Substitutions in a minibinder against a bacterial BON domain protein

The surface that the binder covered on its target, a bacterial BON domain-containing protein, comprised an exposed β-strand, the face of a neighboring helix and patches of other helices. The 76-residue minibinder paired its first strand with the target strand and laid its second helix across the helical surface. All structures and binding effects here are computed estimates that would need to be confirmed by experiment.

Target sequence: MVDGDTGGVVTLRGNVDSMAQKDLTTEYARDVEGVTKVNNEMTVSAMNKKPAESTVVEKVGALLEAVDDASITALVKTTLRYHRSTSALKPTVETHEGIVSMQGNATTAAQKDLATKLVSDLHGVKKVVNNMTVE

Starting binder sequence: SPLVNFEIEVKDSSGKTLVVPMTAPKDSAEGFKKLMRESENLKKEAEKLDPETKRLYLIIGLVAIAITIVAYLFPN

Folding the sequences together gives this model.
């Protein structure tokens, strides 16, 4: 009688390098169409030390060359999630041919503008259309 | 380069469960190319299956891509 309330349950197992990676993985898996619940059972392994910033930028560039708009969307969500001033924003993000569209609510115009700036600076992003409303 | 080993389990409302183990390099575009090739193979096999099973494989493919991106872009 109660079989319909567990549809689309995803369970993740494996290793990630940090709790931040674990949390991001859960959030992005939750955003996949058809997923109703995420059980993240990944373990946080011994941490790699932080990479140099130039190394991160090079990895982003190589990643964007190898993948399509879905990967840019994931990069945008990750960037906004881990920046202190935008981490509370949870926009709906869509990317088409390098054009990033964002919808949702922002608390202040300054927060909305910062999100546009951060996303515009990402490698592979050609244009940002920020349709978030300030409420 | 270290490899990323993970397992994705998806269970639908009827209790049907699919479990897919995956391995991808953390630090290169080669991991994405391998993942895309595996996703294409899963798609071909899923087209032989009922629509519900095909949907579960699509969910697994999209989740696997998200995990790889997170692991590659934010290594710690």
């Amino acid at each position: 009688m109660v079989d319909g309330d567990t549809g689309g349950v995803v369970t993740l197992r494996g290793n990630v390098d940090s709790m931040a990676q674990k949390d991001l993985t859960t959030e992005y898996a939750r955003d996949v169409e058809g997923v109703t619940k995420v059980n993240n059972e990944m373990t946080v392994s011994a941490m790699n030390k932080k990479p140099a910033e130039s190394t991160v930028v090079e990895k982003v560039g190589a990643l964007l060359e190898a993948v399509d708009d879905a990967s840019i969307t994931a990069l945008v969500k990750t960037t906004l999630r881990y920046h202190r001033s935008t981490s509370a924003l949870k926009p709906t993000v869509e990317t088409h041919e390098g054009i990033v569209s964002m919808q949702g609510n922002a608390t202040t115009a300054a927060q909305k503008d910062l999100a546009t700036k951060l996303v515009s600076d990402l490698h592979g992003v050609k244009k940002v259309v920020n349709n978030m409303t300030v409420e | 380069s270290p490899l990323v080993n993970f397992e994705i389990e998806v269970k639908d409302s009827s209790g049907k469960t699919l479990v897919v183990p995956m391995t991808a390099p953390k630090d290169s575009a080669e991991g994405f190319k391998k993942l895309m090739r595996e996703s294409e193979n899963l798609k071909k096999e899923a087209e032989k299956l009922d629509p519900e099973t095909k949907r579960l494989y699509l969910i697994i493919g999209l989740v696997a891509i998200a995990i790889t991106i997170v692991a590659y872009l934010f290594p710690n």

Every substitution was made in the binder, and each mutant was built on and compared with the incumbent, the best design up to that point.

The first mutant was I8→F + A71→Q. I8, on the binder's strand, had packed against target L12, while A71, on the second helix, had only grazed target Q21. With this pair included, the binder was predicted to fall far short of the incumbent. No reliable binding pose emerged. Either larger side chain may have crowded the interface, but their effects could not be separated.

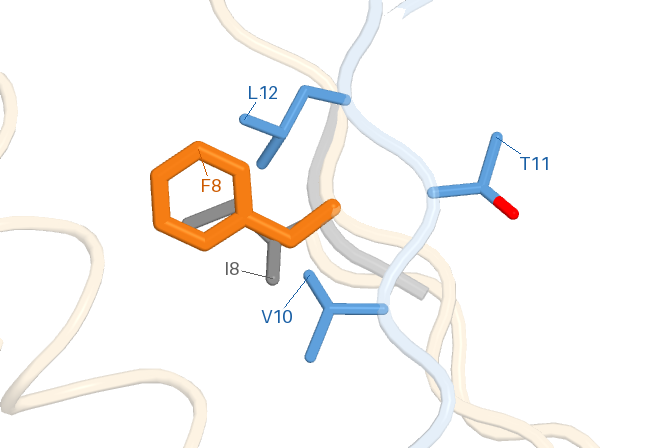
I8→F beside target V10, T11 and L12, with the old side chain gray, the new one orange and target residues blue. Dashes in these pictures mark polar contacts in a single prediction; a bond that most other predictions lack is treated as absent in the text.

E7→W + P75→R altered the strand and the C-terminal tail. E7 had made both a backbone hydrogen bond and a salt bridge with target R13, and the backbone of P75 had hydrogen-bonded to target Q21. Following these substitutions, the binder was expected to bind less tightly. Its placement became uncertain. Tryptophan cannot supply the negative charge for a salt bridge, and replacing proline may also have loosened the tail.

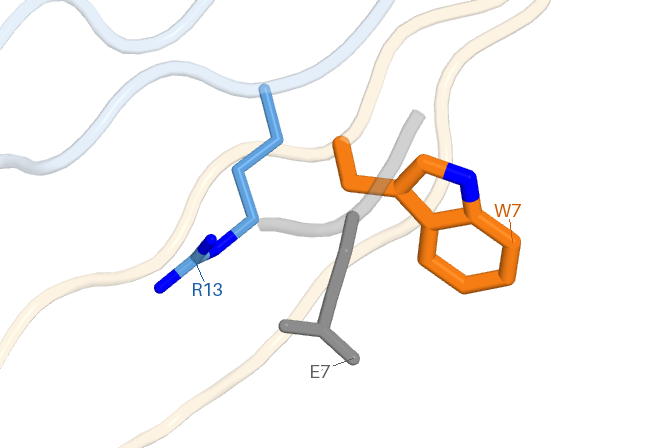
E7→W with target R13.

In S13→Q + Y72→F, the loop residue S13 had lain just within reach of target T6 and G7. Y72, on the second helix, had hydrogen-bonded to the backbone of target K59 and packed against K59 and L63. The predicted effect on binding was neutral, and the incumbent stayed. In a shifted pose, Q13 rested against target D5 and hydrogen-bonded to its backbone, and binder N76 reached target D17. F72 held no steady contact, and binder F32 left target L63 and V67. Gains and losses may have canceled.

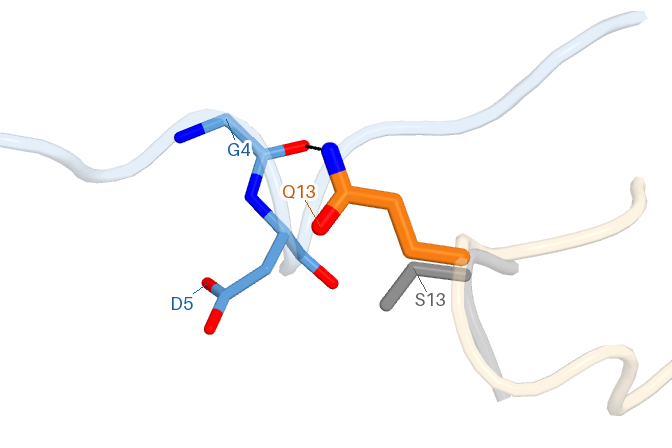
S13→Q near target G4 and D5, with the old binder laid onto the new pose.

E7→K + K26→Q replaced two charged residues, E7 having been salt-bridged to target R13 and the loop residue K26 to target D17. Predicted binding deteriorated sharply, and no dependable pose was found. Neither ion pair could form any longer, and K7 would have set a positive charge beside an arginine. Either change could have contributed.

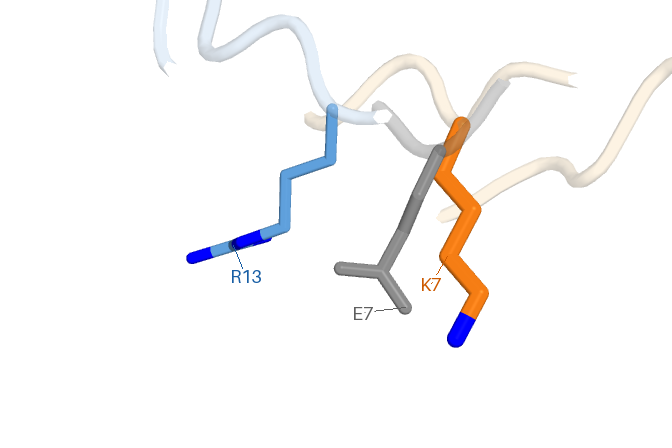
E7→K with target R13.

F6→Y + K11→D lay wholly on the binder's strand. F6 had lightly touched target R13, G14 and M42, and K11 had made backbone hydrogen bonds with target G8 and V9. This variant was predicted to bind far less avidly than the incumbent, and it had no well-defined pose. Aspartate is a poor strand former and may have weakened the pairing, although the added hydroxyl at position 6 could not be ruled out.

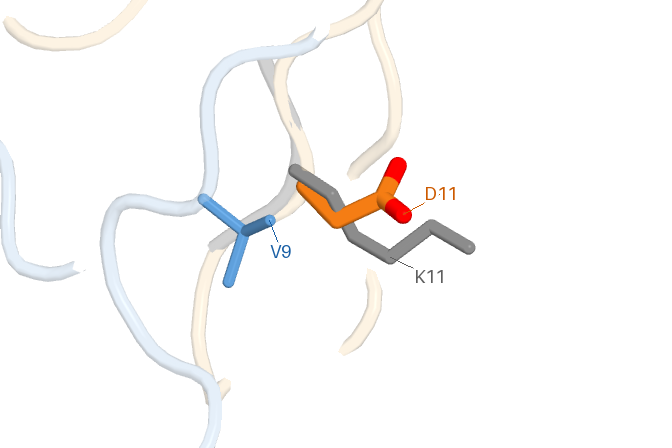
K11→D near target V9, with the variant laid onto the earlier design's pose.

E7→W + Y72→F combined two earlier substitutions, at the residues that had bridged to target R13 and leaned on target K59 and L63. Next to the incumbent, the modelled variant bound worse. The complex was again poorly defined. Because Y72→F had been tolerated in another pairing, suspicion fell on the loss of E7, though this mutant did not isolate it.

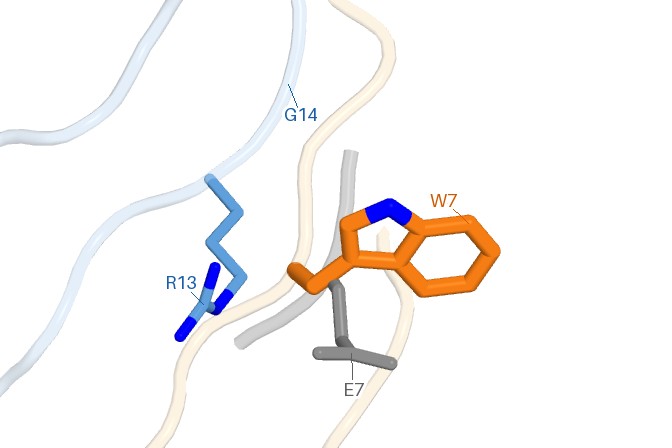
E7→W with target R13 and G14.

F6→M changed only the strand phenylalanine that had skirted target R13, G14 and M42. As long as it was included, the binder was predicted to underperform the incumbent. No trustworthy pose resulted. Such light contacts did not explain the loss; the rigid ring may have supported the binder's own fold better than a flexible methionine.

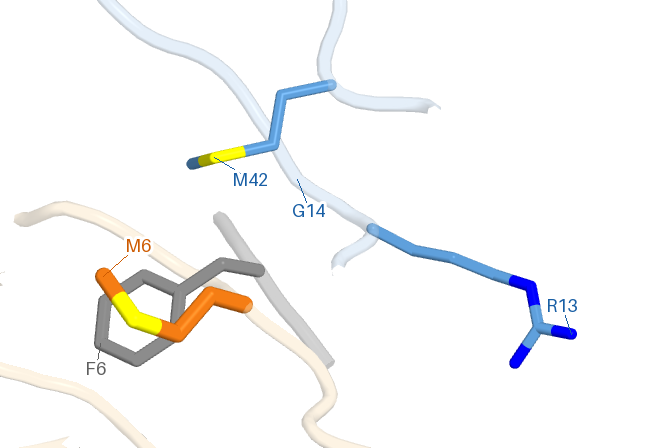
F6→M among target R13, G14 and M42.

D27→Q replaced a loop aspartate that had sat at the fringe of target K59. Following this substitution, the binder was expected to bind less tightly, and its position on the target was unresolved. A negative charge near the lysine may have been useful even without close contact, and neutral glutamine would have given up that attraction.

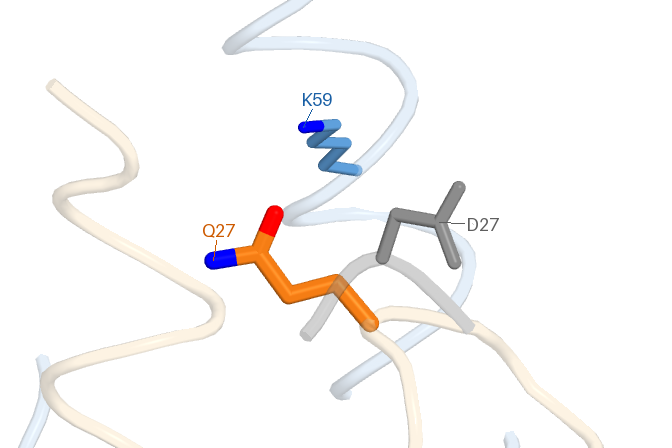
D27→Q near target K59, with the variant laid onto the earlier design's pose.

I8→V + F74→L reduced two hydrophobic side chains. I8 had packed against target L12, and F74, in the tail, had hydrogen-bonded through its backbone to target Q21. The computed effect on binding was detrimental. No convincing pose was obtained. Smaller side chains may have left gaps at the interface, but the loss could not be assigned to either one.

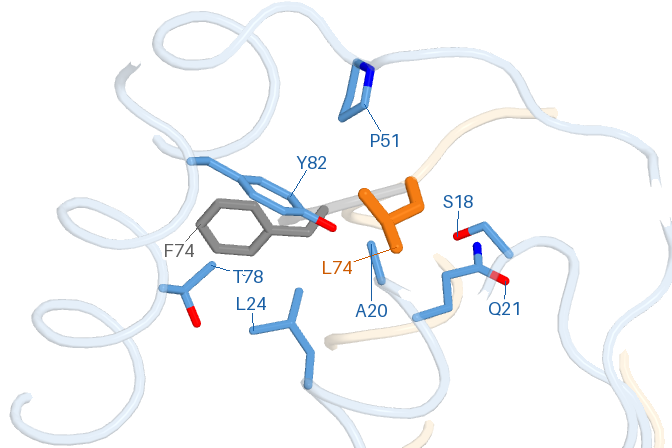
F74→L amid target S18, A20, Q21, L24, P51, T78 and Y82.

A71→L enlarged the second-helix alanine that had grazed target Q21. Predicted binding improved, and this mutant became the incumbent. L71 itself only brushed target V16 and Q21, but the packing around it changed. Binder I67 gained target L12, binder V70 traded target Q21 for T25, and binder R55 reached target T6, while binder F32 lost target V67. Leucine may have seated the helix better by filling space with a nonpolar group, something the polar glutamine tried earlier would have done less well.

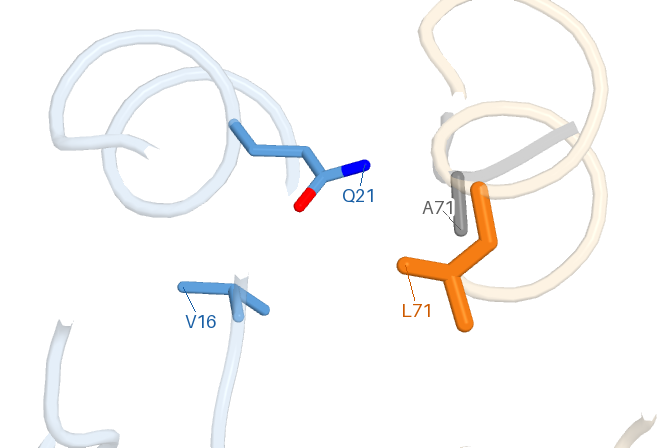
A71→L beside target V16 and Q21.

R55→K was made on the new incumbent, in which R55 had packed against target T6 and hydrogen-bonded to its backbone. The variant was judged likely to bind about as well as the incumbent, and it was not kept. K55 had no persistent contact with the target. The arginine's hold on this loop therefore seemed dispensable, at least with the positive charge preserved.

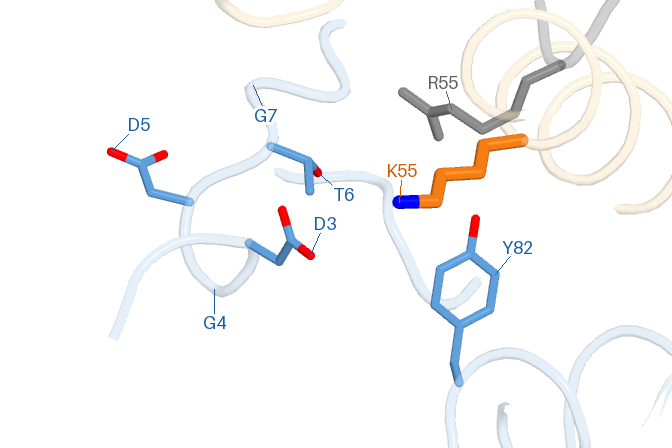
R55→K with target D3, G4, D5, T6, G7 and Y82.

In I8→N + M36→L, I8 had packed against target L12, and M36, on the first helix, had made marginal contact with target A66 and S71. Next to the incumbent, this variant was predicted to bind worse. N8 only grazed target T11 and L12, and L36 had no steady partner. Binder K11 gained a backbone hydrogen bond to target G8, while binder R55 lost its packing on T6. A polar amide probably suited L12 poorly, though position 8 was never varied alone.

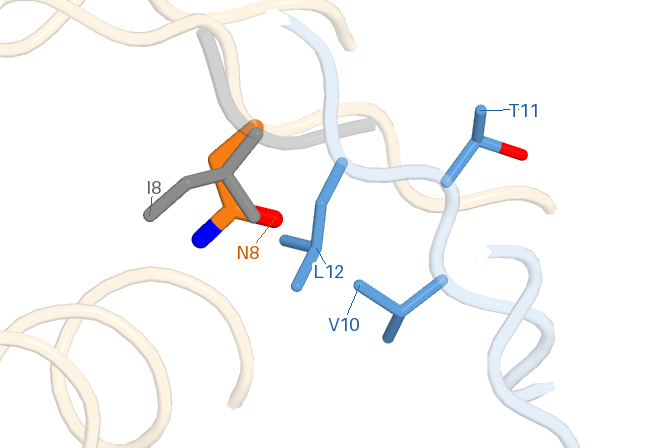
I8→N beside target V10, T11 and L12.

V63→T put a hydroxyl in place of one methyl group of a second-helix valine that had packed against target V10 and V32. With it included, the binder was predicted to underperform the incumbent by a wide margin. No credible pose remained. Threonine and valine are nearly the same shape, so the likely cost was burying a polar group among nonpolar side chains.

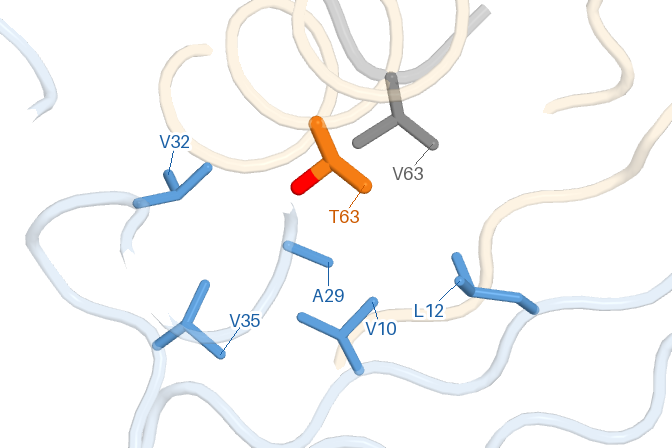
V63→T among target V10, L12, A29, V32 and V35.

P75→E replaced the tail proline, which in this incumbent had lightly touched target D17, Q21 and K59. Following the substitution, the binder was expected to bind much less tightly, and it could not be placed with confidence. The mutant carrying arginine here had also lost ground, so the sign of the charge seemed a weaker explanation than loss of the compact ring that restrained the tail.

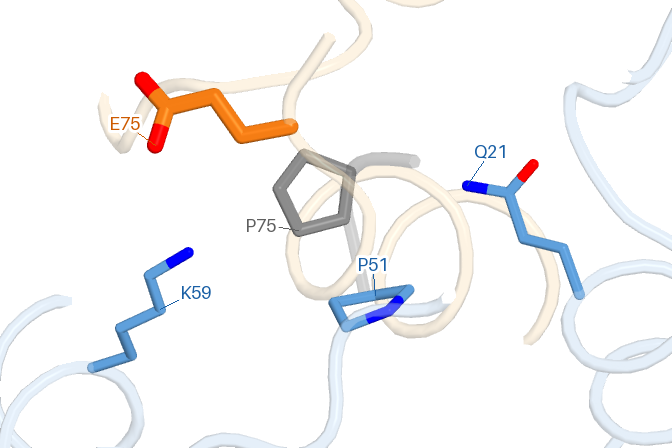
P75→E near target Q21, P51 and K59, with the variant laid onto the earlier design's pose.

K11→W changed a strand residue that had been held to target V9 by backbone hydrogen bonding. The predicted effect on binding was favorable, and the mutant took over as incumbent, with L71 retained. W11 kept the backbone bond and also packed against V9. Binder L73 gained target H123, while packing of binder E9 on target T11 and of binder R55 on T6 was lost. Tryptophan favors strands and could cover the valine, and either property may have helped.

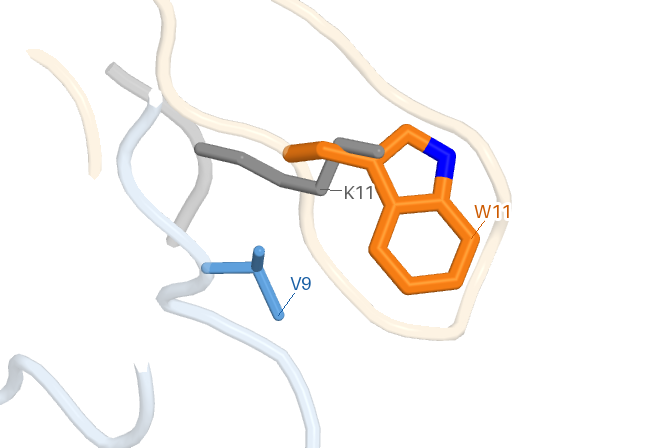
K11→W with target V9.

E7→M changed just the glutamate that had engaged target R13 through both backbone and side chain. Predicted binding deteriorated greatly. M7 kept the backbone hydrogen bond but had no salt bridge, and new packing of binder Y72 on target L63 did not compensate. This single substitution pointed to the negative charge as the important feature, consistent with the earlier mutants carrying tryptophan or lysine here.

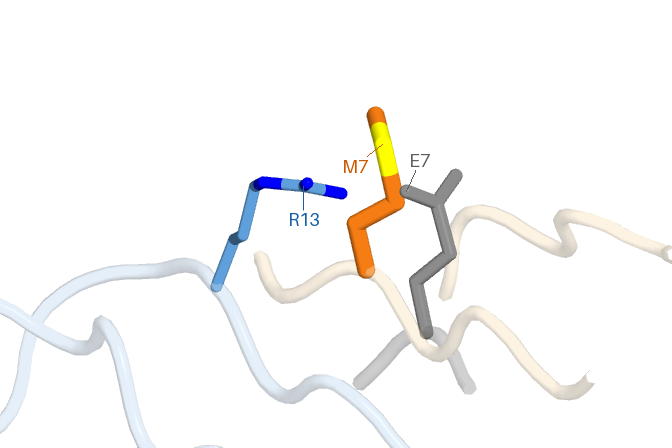
E7→M with target R13.

L73→F altered a residue near the end of the second helix that had packed against target L75, L122 and H123. The variant was predicted to bind about as avidly as the incumbent, which remained in place. F73 kept L75 and reached target V60, but no longer packed against L122 or H123. The site appeared to accept either hydrophobic shape, with one set of contacts exchanged for another.

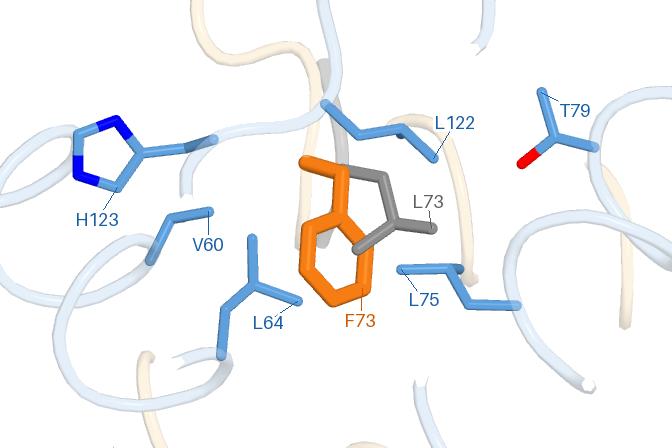
L73→F among target V60, L64, L75, T79, L122 and H123.

In W11→T + K43→L, W11 had packed against target V9 and paired with its backbone, while K43, on the first helix, had made no lasting target contact. Next to the incumbent, the modelled variant bound better, and it became the incumbent. T11 of the binder kept the backbone bond without the packing, and L43 just reached target T78. Binder E9 regained target T11 and binder N76 gained target S18, while binder I69 lost T78. Threonine, like tryptophan and unlike aspartate, favors strands, so strand preference may have mattered more than bulk at position 11. The gain could equally have come from L43.

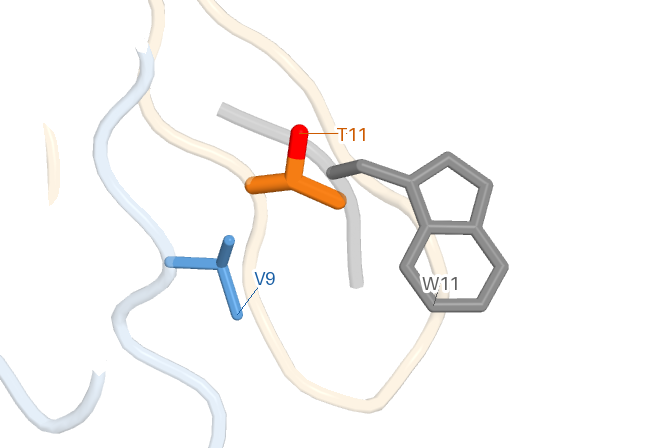
W11→T with target V9.

That mutant was the best design overall. It differed from the start by K11→T + K43→L + A71→L, had a confidently modelled interface and was predicted to bind far better than the starting binder.

Final binder sequence: SPLVNFEIEVTDSSGKTLVVPMTAPKDSAEGFKKLMRESENLLKEAEKLDPETKRLYLIIGLVAIAITIVLYLFPN

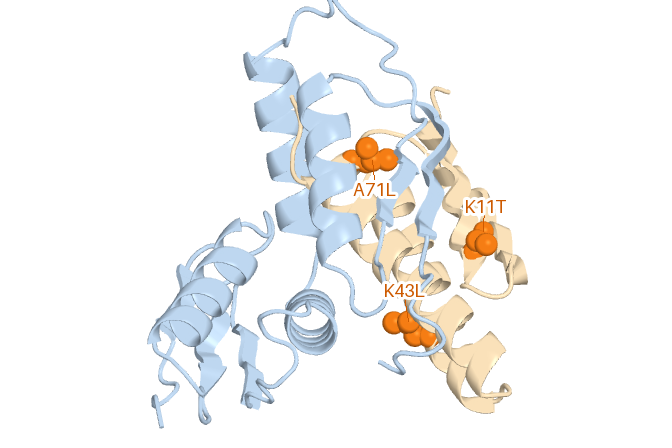
The whole final complex, with the target pale blue, the binder pale orange and side chains that differ from the start as orange spheres.

The predictions favored a binder whose strand paired with the target's, through backbone hydrogen bonds from positions 5, 7, 9 and 11 to target N15, R13, T11 and V9. The clearest side-chain need was glutamate at 7, which joined E9 in salt bridges to R13. The favored strand also had phenylalanine at 6, aliphatic residues at 8 and 10 against target L12 and V10, and a good strand former at 11. In the loop, binder K26 and D27 matched the opposite charges of target D17 and K59.

On the second helix, the predictions favored a nonpolar face: V63 against target V10 and V32, I67 against L12 and T25, V70 against L24 and Y28, and leucine over alanine at 71. Of these, only positions 63 and 71 were varied. Proline was preferred at 75, where it finally packed against target V56 and V60, while positions 55 and 73 tolerated conservative changes. The changes to avoid, by these predictions, were removing the negative charge at 7 or 27, making position 63 polar, putting methionine at 6 and replacing the tail proline with a charged residue.